# Side-chain substitutions in a minibinder against a Phytophthora ARS-binding protein 1 N-terminal domain-containing protein

The target was the ARS-binding protein 1 N-terminal domain-containing protein from Phytophthora.

Target sequence: MGRWLTIENKRELIDKSAAEPGMTHSELARWSKRAFRLRKAPARNTVSDILKNASTIKKPEYGEGKRRKPLKERRLP

Starting binder: MSDEEYEKERKEYLEKMKRYGEVFALAIAKKRGYKILKMYFKYNEENHEAYVIVIVEDPKGNLREWLIDKDYIQDLMFEFDTPEELEEWLKNQ

In silico complex, binder last:
Amino acid sequence: MGRWLTIENKRELIDKSAAEPGMTHSELARWSKRAFRLRKAPARNTVSDILKNASTIKKPEYGEGKRRKPLKERRLP
Amino acid sequence: MSDEEYEKERKEYLEKMKRYGEVFALAIAKKRGYKILKMYFKYNEENHEAYVIVIVEDPKGNLREWLIDKDYIQDLMFEFDTPEELEEWLKNQ
């Protein structure tokens, strides 16, 4: 299916970590591969960053759908 | 794993993230005919946000700012095993 962690996958990972406080970030990465049918497990540092950013990721304005937009542009004066 | 090993792993990860963001920004600028004037990586430990920030000049000479957030760059790092693989893919699309 998808090759990457979707926004929904990130939110599920956050929920899993909260439900299983004894799981290490490496264990969560391996769980993510199975749970989301990924090509490979995400890096431990990626899991760590998702968990550190949990409150932002869970806000509706973080995004909907599969992925955030690639870049934001504004014109400078 | 020792604290030194964790810190080395984190440093390498952040350097890889920066490289992926740079490759992405360079490819997009080339496709659009934009000139990169300044490019840097900014990471804020307090709010866990990071960006590759790029100041570009469009073909008409107007200045623009691009923000490429950490989350998108992490998706690129997951999709592509090396920055060279990402670069090659970007050349073809």

All structures and outcomes below were computed, and remain plausible predictions that no measurement has verified.

## Contacts along the target helix from Arg44 to Asn53

The first step changed Glu9 to Gln in the binder's first helix, where the glutamate formed a salt bridge with target Arg44. According to the prediction, the variant bound less well than the starting design. Gln9 offered Arg44 only a hydrogen bond, and binder Arg10 and Asp75 lost their salt bridges, suggesting that the charge pair helped position the binder.

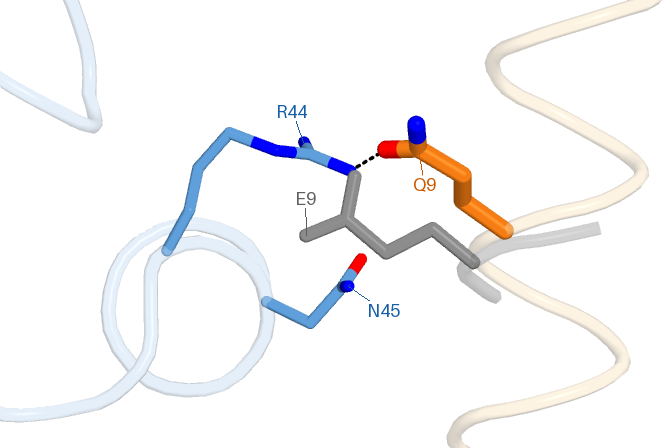
Glu9 to Gln beside target Arg44 and Asn45, with the old side chain in gray, the new one in orange and target residues in blue. The close-ups each come from a single predicted structure, whose polar contacts are dashed; the text goes by what most predictions agree on, which may be fewer bonds.

Binder His48, in the second strand, rested against target Lys52 and was changed to Arg. Tighter binding was computed, making this variant the current lead. Arg48 kept that contact and added a salt bridge to target Asp49, probably through its greater reach and positive charge. Binder Asn47 and Lys70 also gained hydrogen bonds to target Asn53.

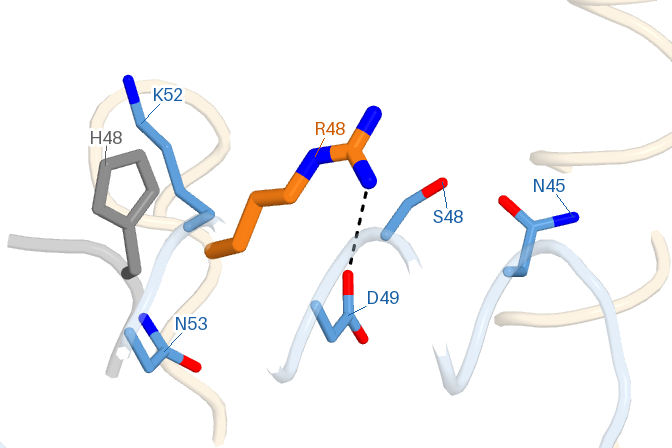
His48 to Arg near target Asp49, Lys52 and Asn53.

The next substitution, Arg48 to Tyr, replaced the side chain touching target Asp49 and Lys52. The predicted verdict was destabilizing for binding. Like histidine, tyrosine lay against Lys52 alone, and the bonds to target Asn53 disappeared. A ring apparently could not replace the charge pair.

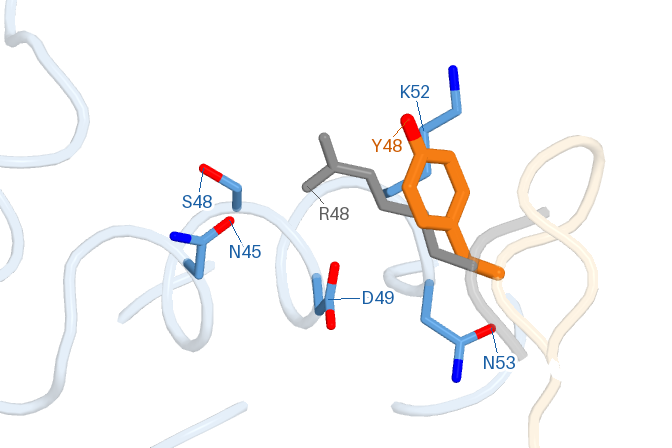
Arg48 to Tyr near target Asp49, Lys52 and Asn53.

Tyr13, in the binder's first helix, lay against target Asn45 and hydrogen-bonded to Thr46. When Tyr13 to Leu was evaluated, the result was a far looser predicted binder than the current lead. The model found no reliable placement for it. Leucine lacks both the ring and the hydroxyl, either of which may have mattered on this polar surface.

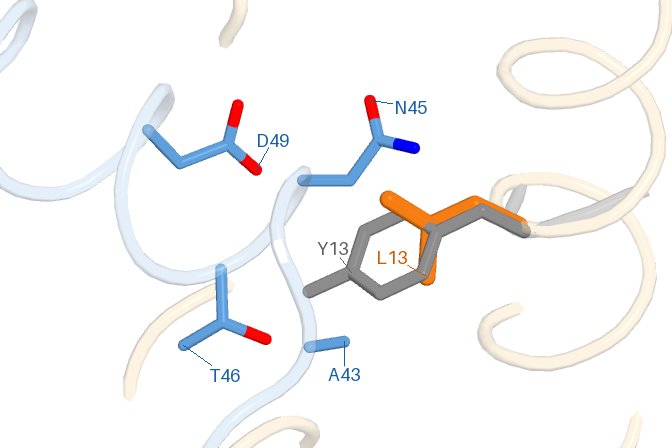
Tyr13 to Leu, laid onto the earlier design's pose, near target Asn45 and Thr46.

## The strand pairing and the binder's two helices

Arg64 to Tyr altered a residue in the binder's third strand that formed a salt bridge with target Glu73 but sat near the like-charged Arg75. Predicted affinity was neither appreciably raised nor lowered, and the current lead stayed. Tyr64 lay along target Glu73, Arg74 and Arg75, suggesting that the salt bridge was dispensable.

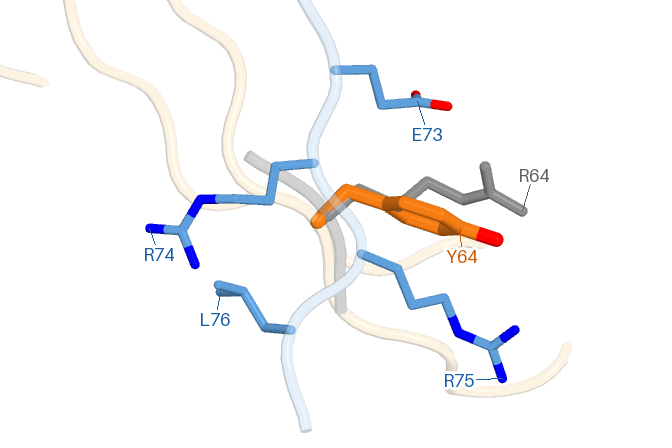
Arg64 to Tyr beside target Glu73, Arg74 and Arg75.

Gln74, in the binder's second helix, hydrogen-bonded to target Asp49 and was changed to His. The prediction called for reduced binding. His74 kept the bond and added contact with target Trp4 and Thr46, while binder Tyr72 and Phe78 lost touch with target Arg67 and Pro42, respectively. The ring may have shifted the helix, though these mixed changes gave no clear explanation.

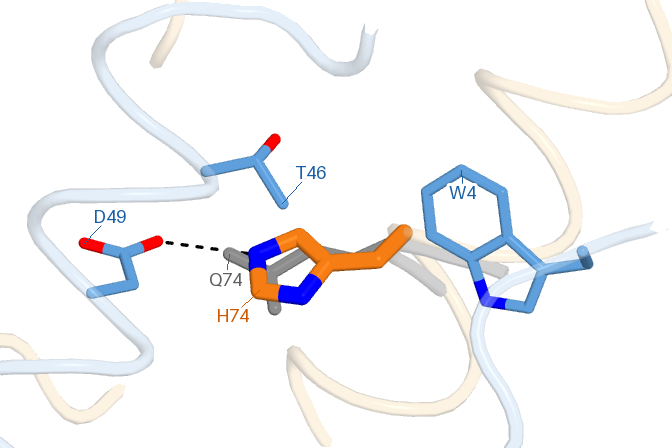
Gln74 to His among target Trp4, Thr46 and Asp49.

Phe78 to Trp enlarged a residue of the same helix that nestled among target Arg3, Trp4, Leu38, Lys40 and Pro42. According to the prediction, the variant bound far worse than the current lead. Trp78 retained most of this packing, but the backbone hydrogen bond to target Arg39 and the more distant bonds to Asn53 were lost. The larger ring probably crowded the site.

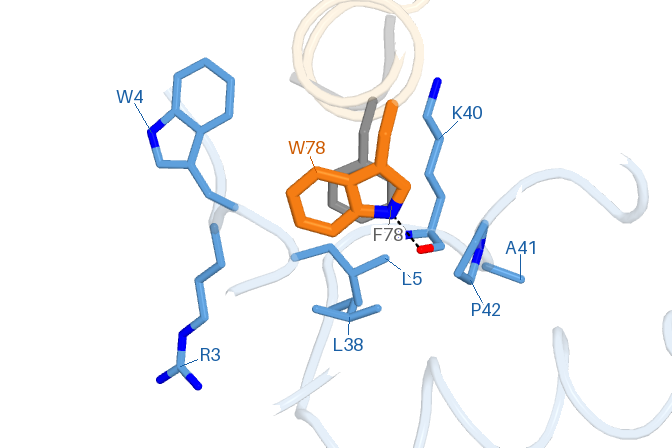
Phe78 to Trp among target Arg3, Trp4, Leu38, Lys40 and Pro42.

Glu65, in the binder's third strand, paired with target Arg74 through both backbone and salt bridge, and touched Leu76. Much weaker binding was computed for Glu65 to Ile. No dependable complex emerged, perhaps because a branched, nonpolar side chain made a poor neighbour for the arginine.

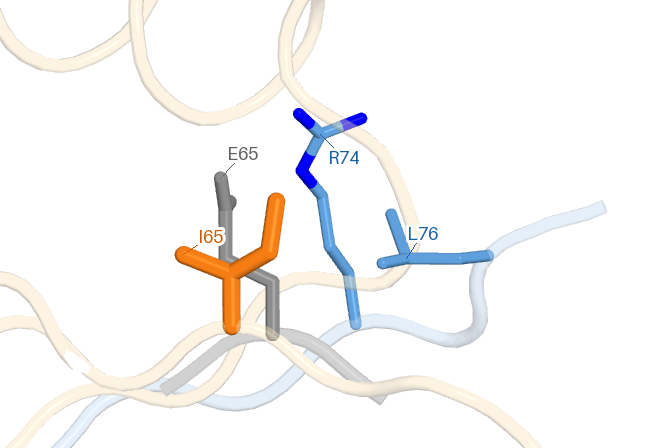
Glu65 to Ile, laid onto the earlier design's pose, beside target Arg74 and Leu76.

Tyr13 to Thr revisited the binder's contact with target Asn45 and Thr46. The substitution was predicted to be strongly destabilizing for binding. The binder's position was again uncertain. Threonine has a hydroxyl, but was probably too short to deliver it or to cover Asn45.

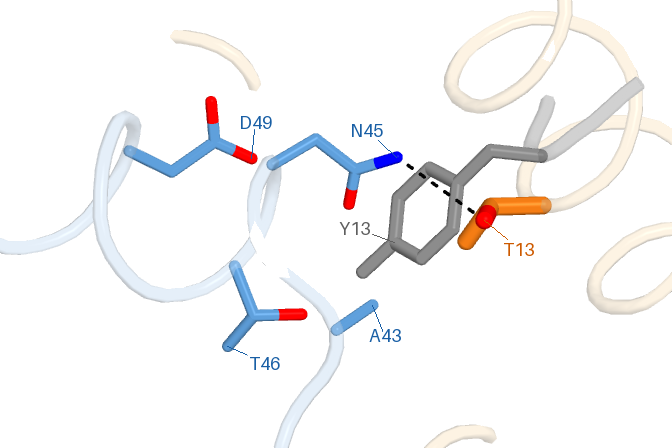
Tyr13 to Thr near target Asn45 and Thr46.

The following step evaluated Phe78 to Gln, replacing the binder ring that lay between target Trp4 and the stretch from Leu38 to Pro42. The result was a tighter predicted binder, which became the current lead. Gln78 still touched target Trp4 and Pro42, and hydrogen-bonded to the backbone of Lys40. Binder Met77 and Phe80 also gained backbone hydrogen bonds to that lysine. A slimmer, polar side chain seemingly allowed the close approach that tryptophan hindered.

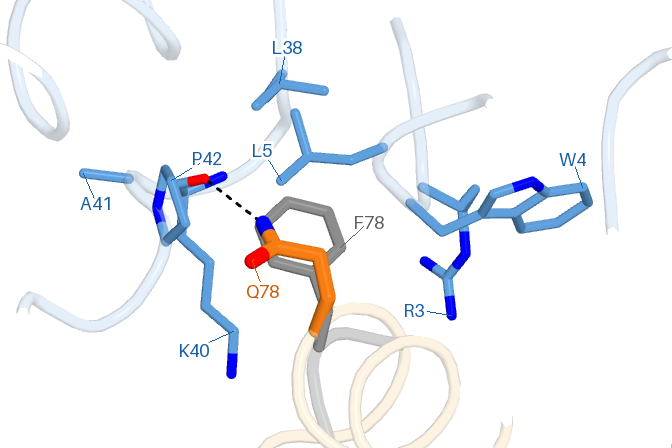
Phe78 to Gln near target Trp4, Lys40 and Pro42.

Glu65 to Gln neutralized the binder's salt-bridge partner for target Arg74. Relative to the current lead, modelled affinity was about the same, and the substitution was not kept. Gln65 preserved the backbone pairing and packing, and hydrogen-bonded to Arg74. A long polar side chain therefore seemed sufficient, even without charge.

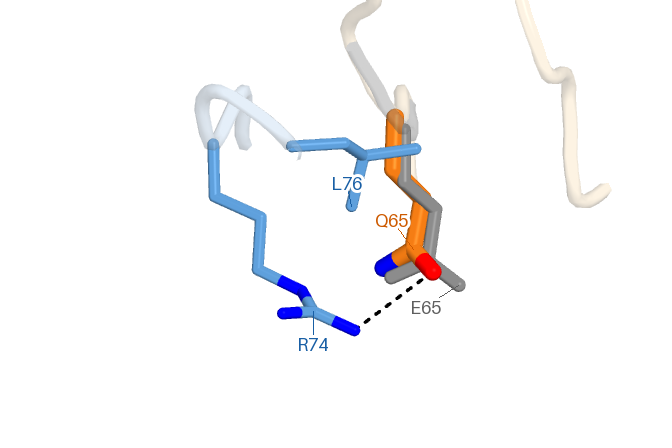
Glu65 to Gln beside target Arg74 and Leu76.

Arg64 to Gln next replaced the binder residue paired with target Glu73. This was predicted to do essentially nothing to binding, and Arg64 stayed. Gln64 only grazed the target strand, and binder Trp66 lost its hydrogen bond to Glu73. As with tyrosine, the side chain here appeared to contribute little.

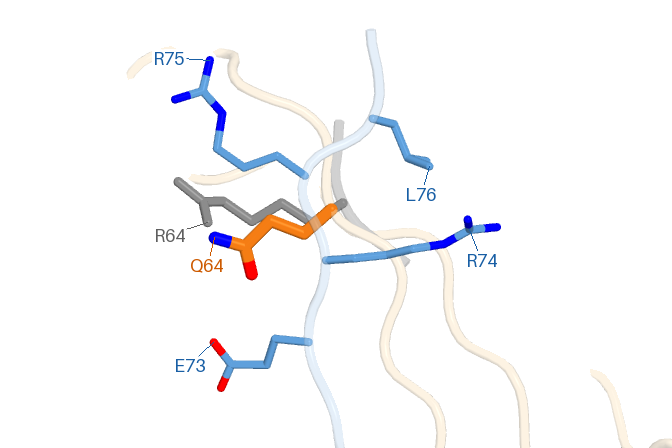
Arg64 to Gln alongside target Glu73 to Leu76.

Glu79, in the binder's second helix, lay against target Arg3 and Trp4, bonded backbone to backbone with Arg3, and formed a salt bridge with Arg67. According to the prediction, the Glu79 to Asp variant bound worse than the current lead. Asp79 kept the salt bridge but lost Arg3 and Trp4, and the bonds to target Asn53 vanished. Length, and not just charge, seemed to matter.

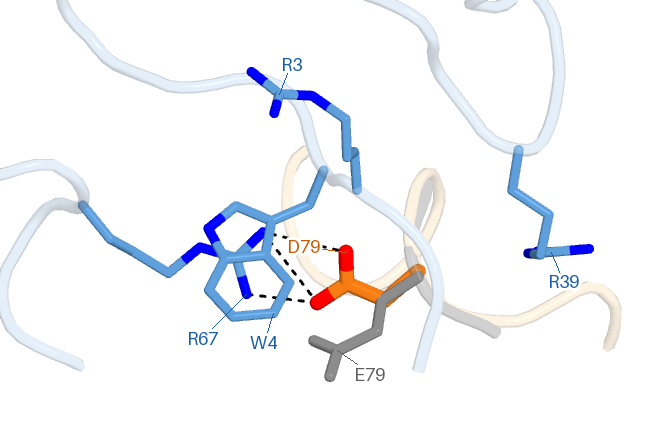
Glu79 to Asp near target Arg3, Trp4 and Arg67.

Glu65 to Val returned to the binder position facing target Arg74 and Leu76. The computation gave much weaker binding. As with isoleucine, no credible arrangement was found. Both residues generally suit strands, so the likelier problem was their lack of a polar tip or their branching near the backbone, neither of which applied to glutamine.

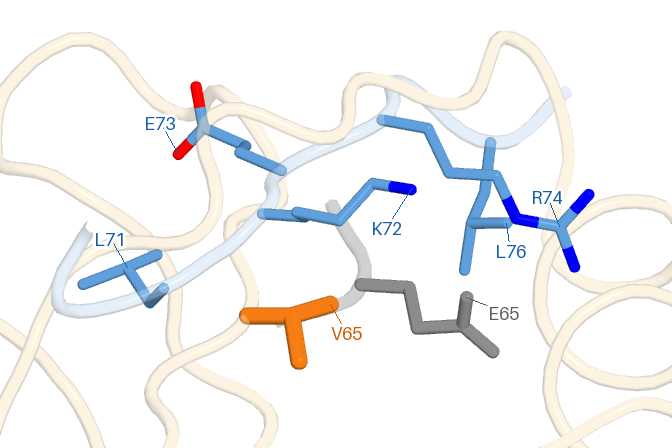
Glu65 to Val, laid onto the earlier design's pose, near target Arg74 and Leu76.

Leu67, further along the binder's third strand, met target Lys72 only through backbone hydrogen bonding. Leu67 to Glu was predicted to be neutral for binding and was not adopted. Glu67 kept the pairing without forming a salt bridge, consistent with a contact that depended on the main chain.

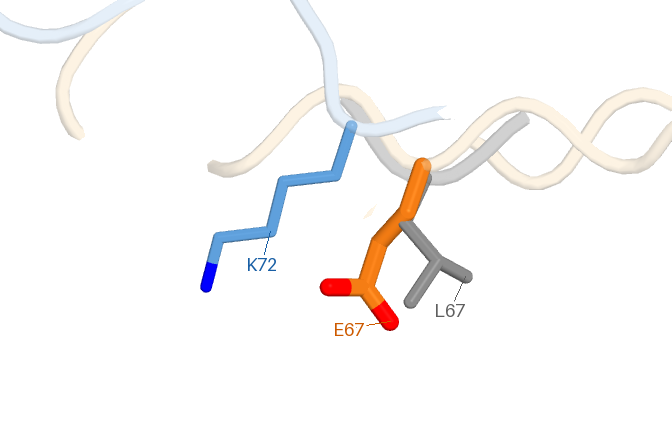
Leu67 to Glu beside target Lys72.

Tyr13 to His was evaluated where the binder's tyrosine now touched target Ala43 as well as Asn45 and Thr46. The result was a looser predicted binder than the current lead. His13 still lay against Asn45 but lost the other contacts, although binder Gln74 picked up Thr46. Its ring may explain why the penalty was milder than with leucine or threonine.

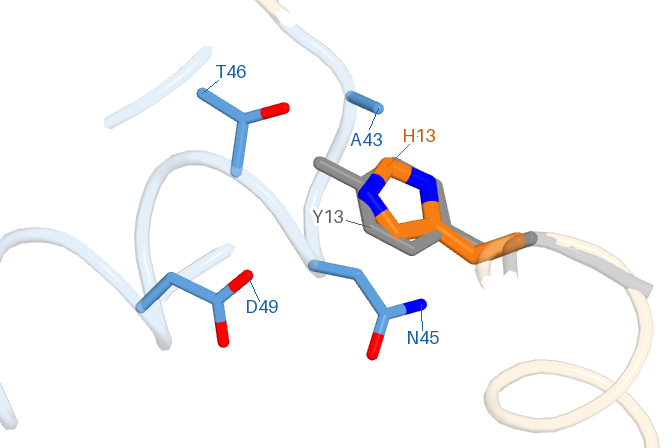
Tyr13 to His near target Ala43, Asn45 and Thr46.

Tyr72, in the binder's second helix, rested on target Arg67 and Pro70. With Tyr72 to Glu, predicted affinity was lowered. Glu72 merely skimmed target Lys69 to Leu71, and the bonds to Asn53 were lost. Although this loop is basic, the ring's broad surface apparently served it better than a negative charge.

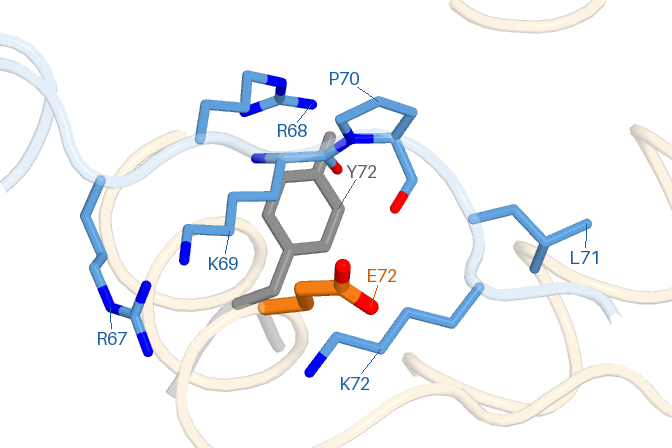
Tyr72 to Glu beside target Arg67, Lys69, Pro70 and Leu71.

## The interface as a whole

The best design carried His48 to Arg and Phe78 to Gln. It had a confidently modelled interface and was predicted to bind far better than the starting design.

Final binder: MSDEEYEKERKEYLEKMKRYGEVFALAIAKKRGYKILKMYFKYNEENREAYVIVIVEDPKGNLREWLIDKDYIQDLMQEFDTPEELEEWLKNQ

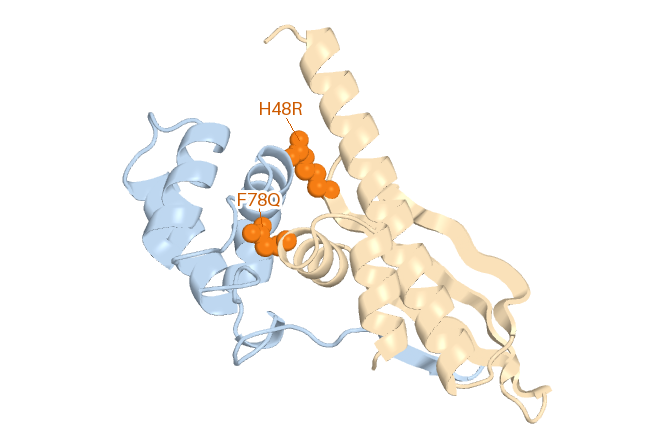
The whole final complex, with the target in pale blue, the binder in pale orange and side chains that differ from the start as orange spheres.

Against the target's Arg44 to Asn53 helix, the predictions favored an acid at binder position 9, tyrosine at 13, arginine at 48 and glutamine over histidine at 74. Position 13 was especially sensitive, with leucine and threonine the residues to avoid.

Along the strand pairing, they favored a long polar side chain at binder position 65, glutamate or glutamine, and strongly disfavored isoleucine and valine. Positions 64 and 67 tolerated the substitutions tried.

In the binder's second helix, they favored tyrosine over an acid at 72, against target Pro70, and the full length of glutamate at 79, against target Arg3 and Trp4. At 78, a slim side chain able to hydrogen-bond to the backbone of target Lys40 was preferred to an aromatic ring, and above all to tryptophan.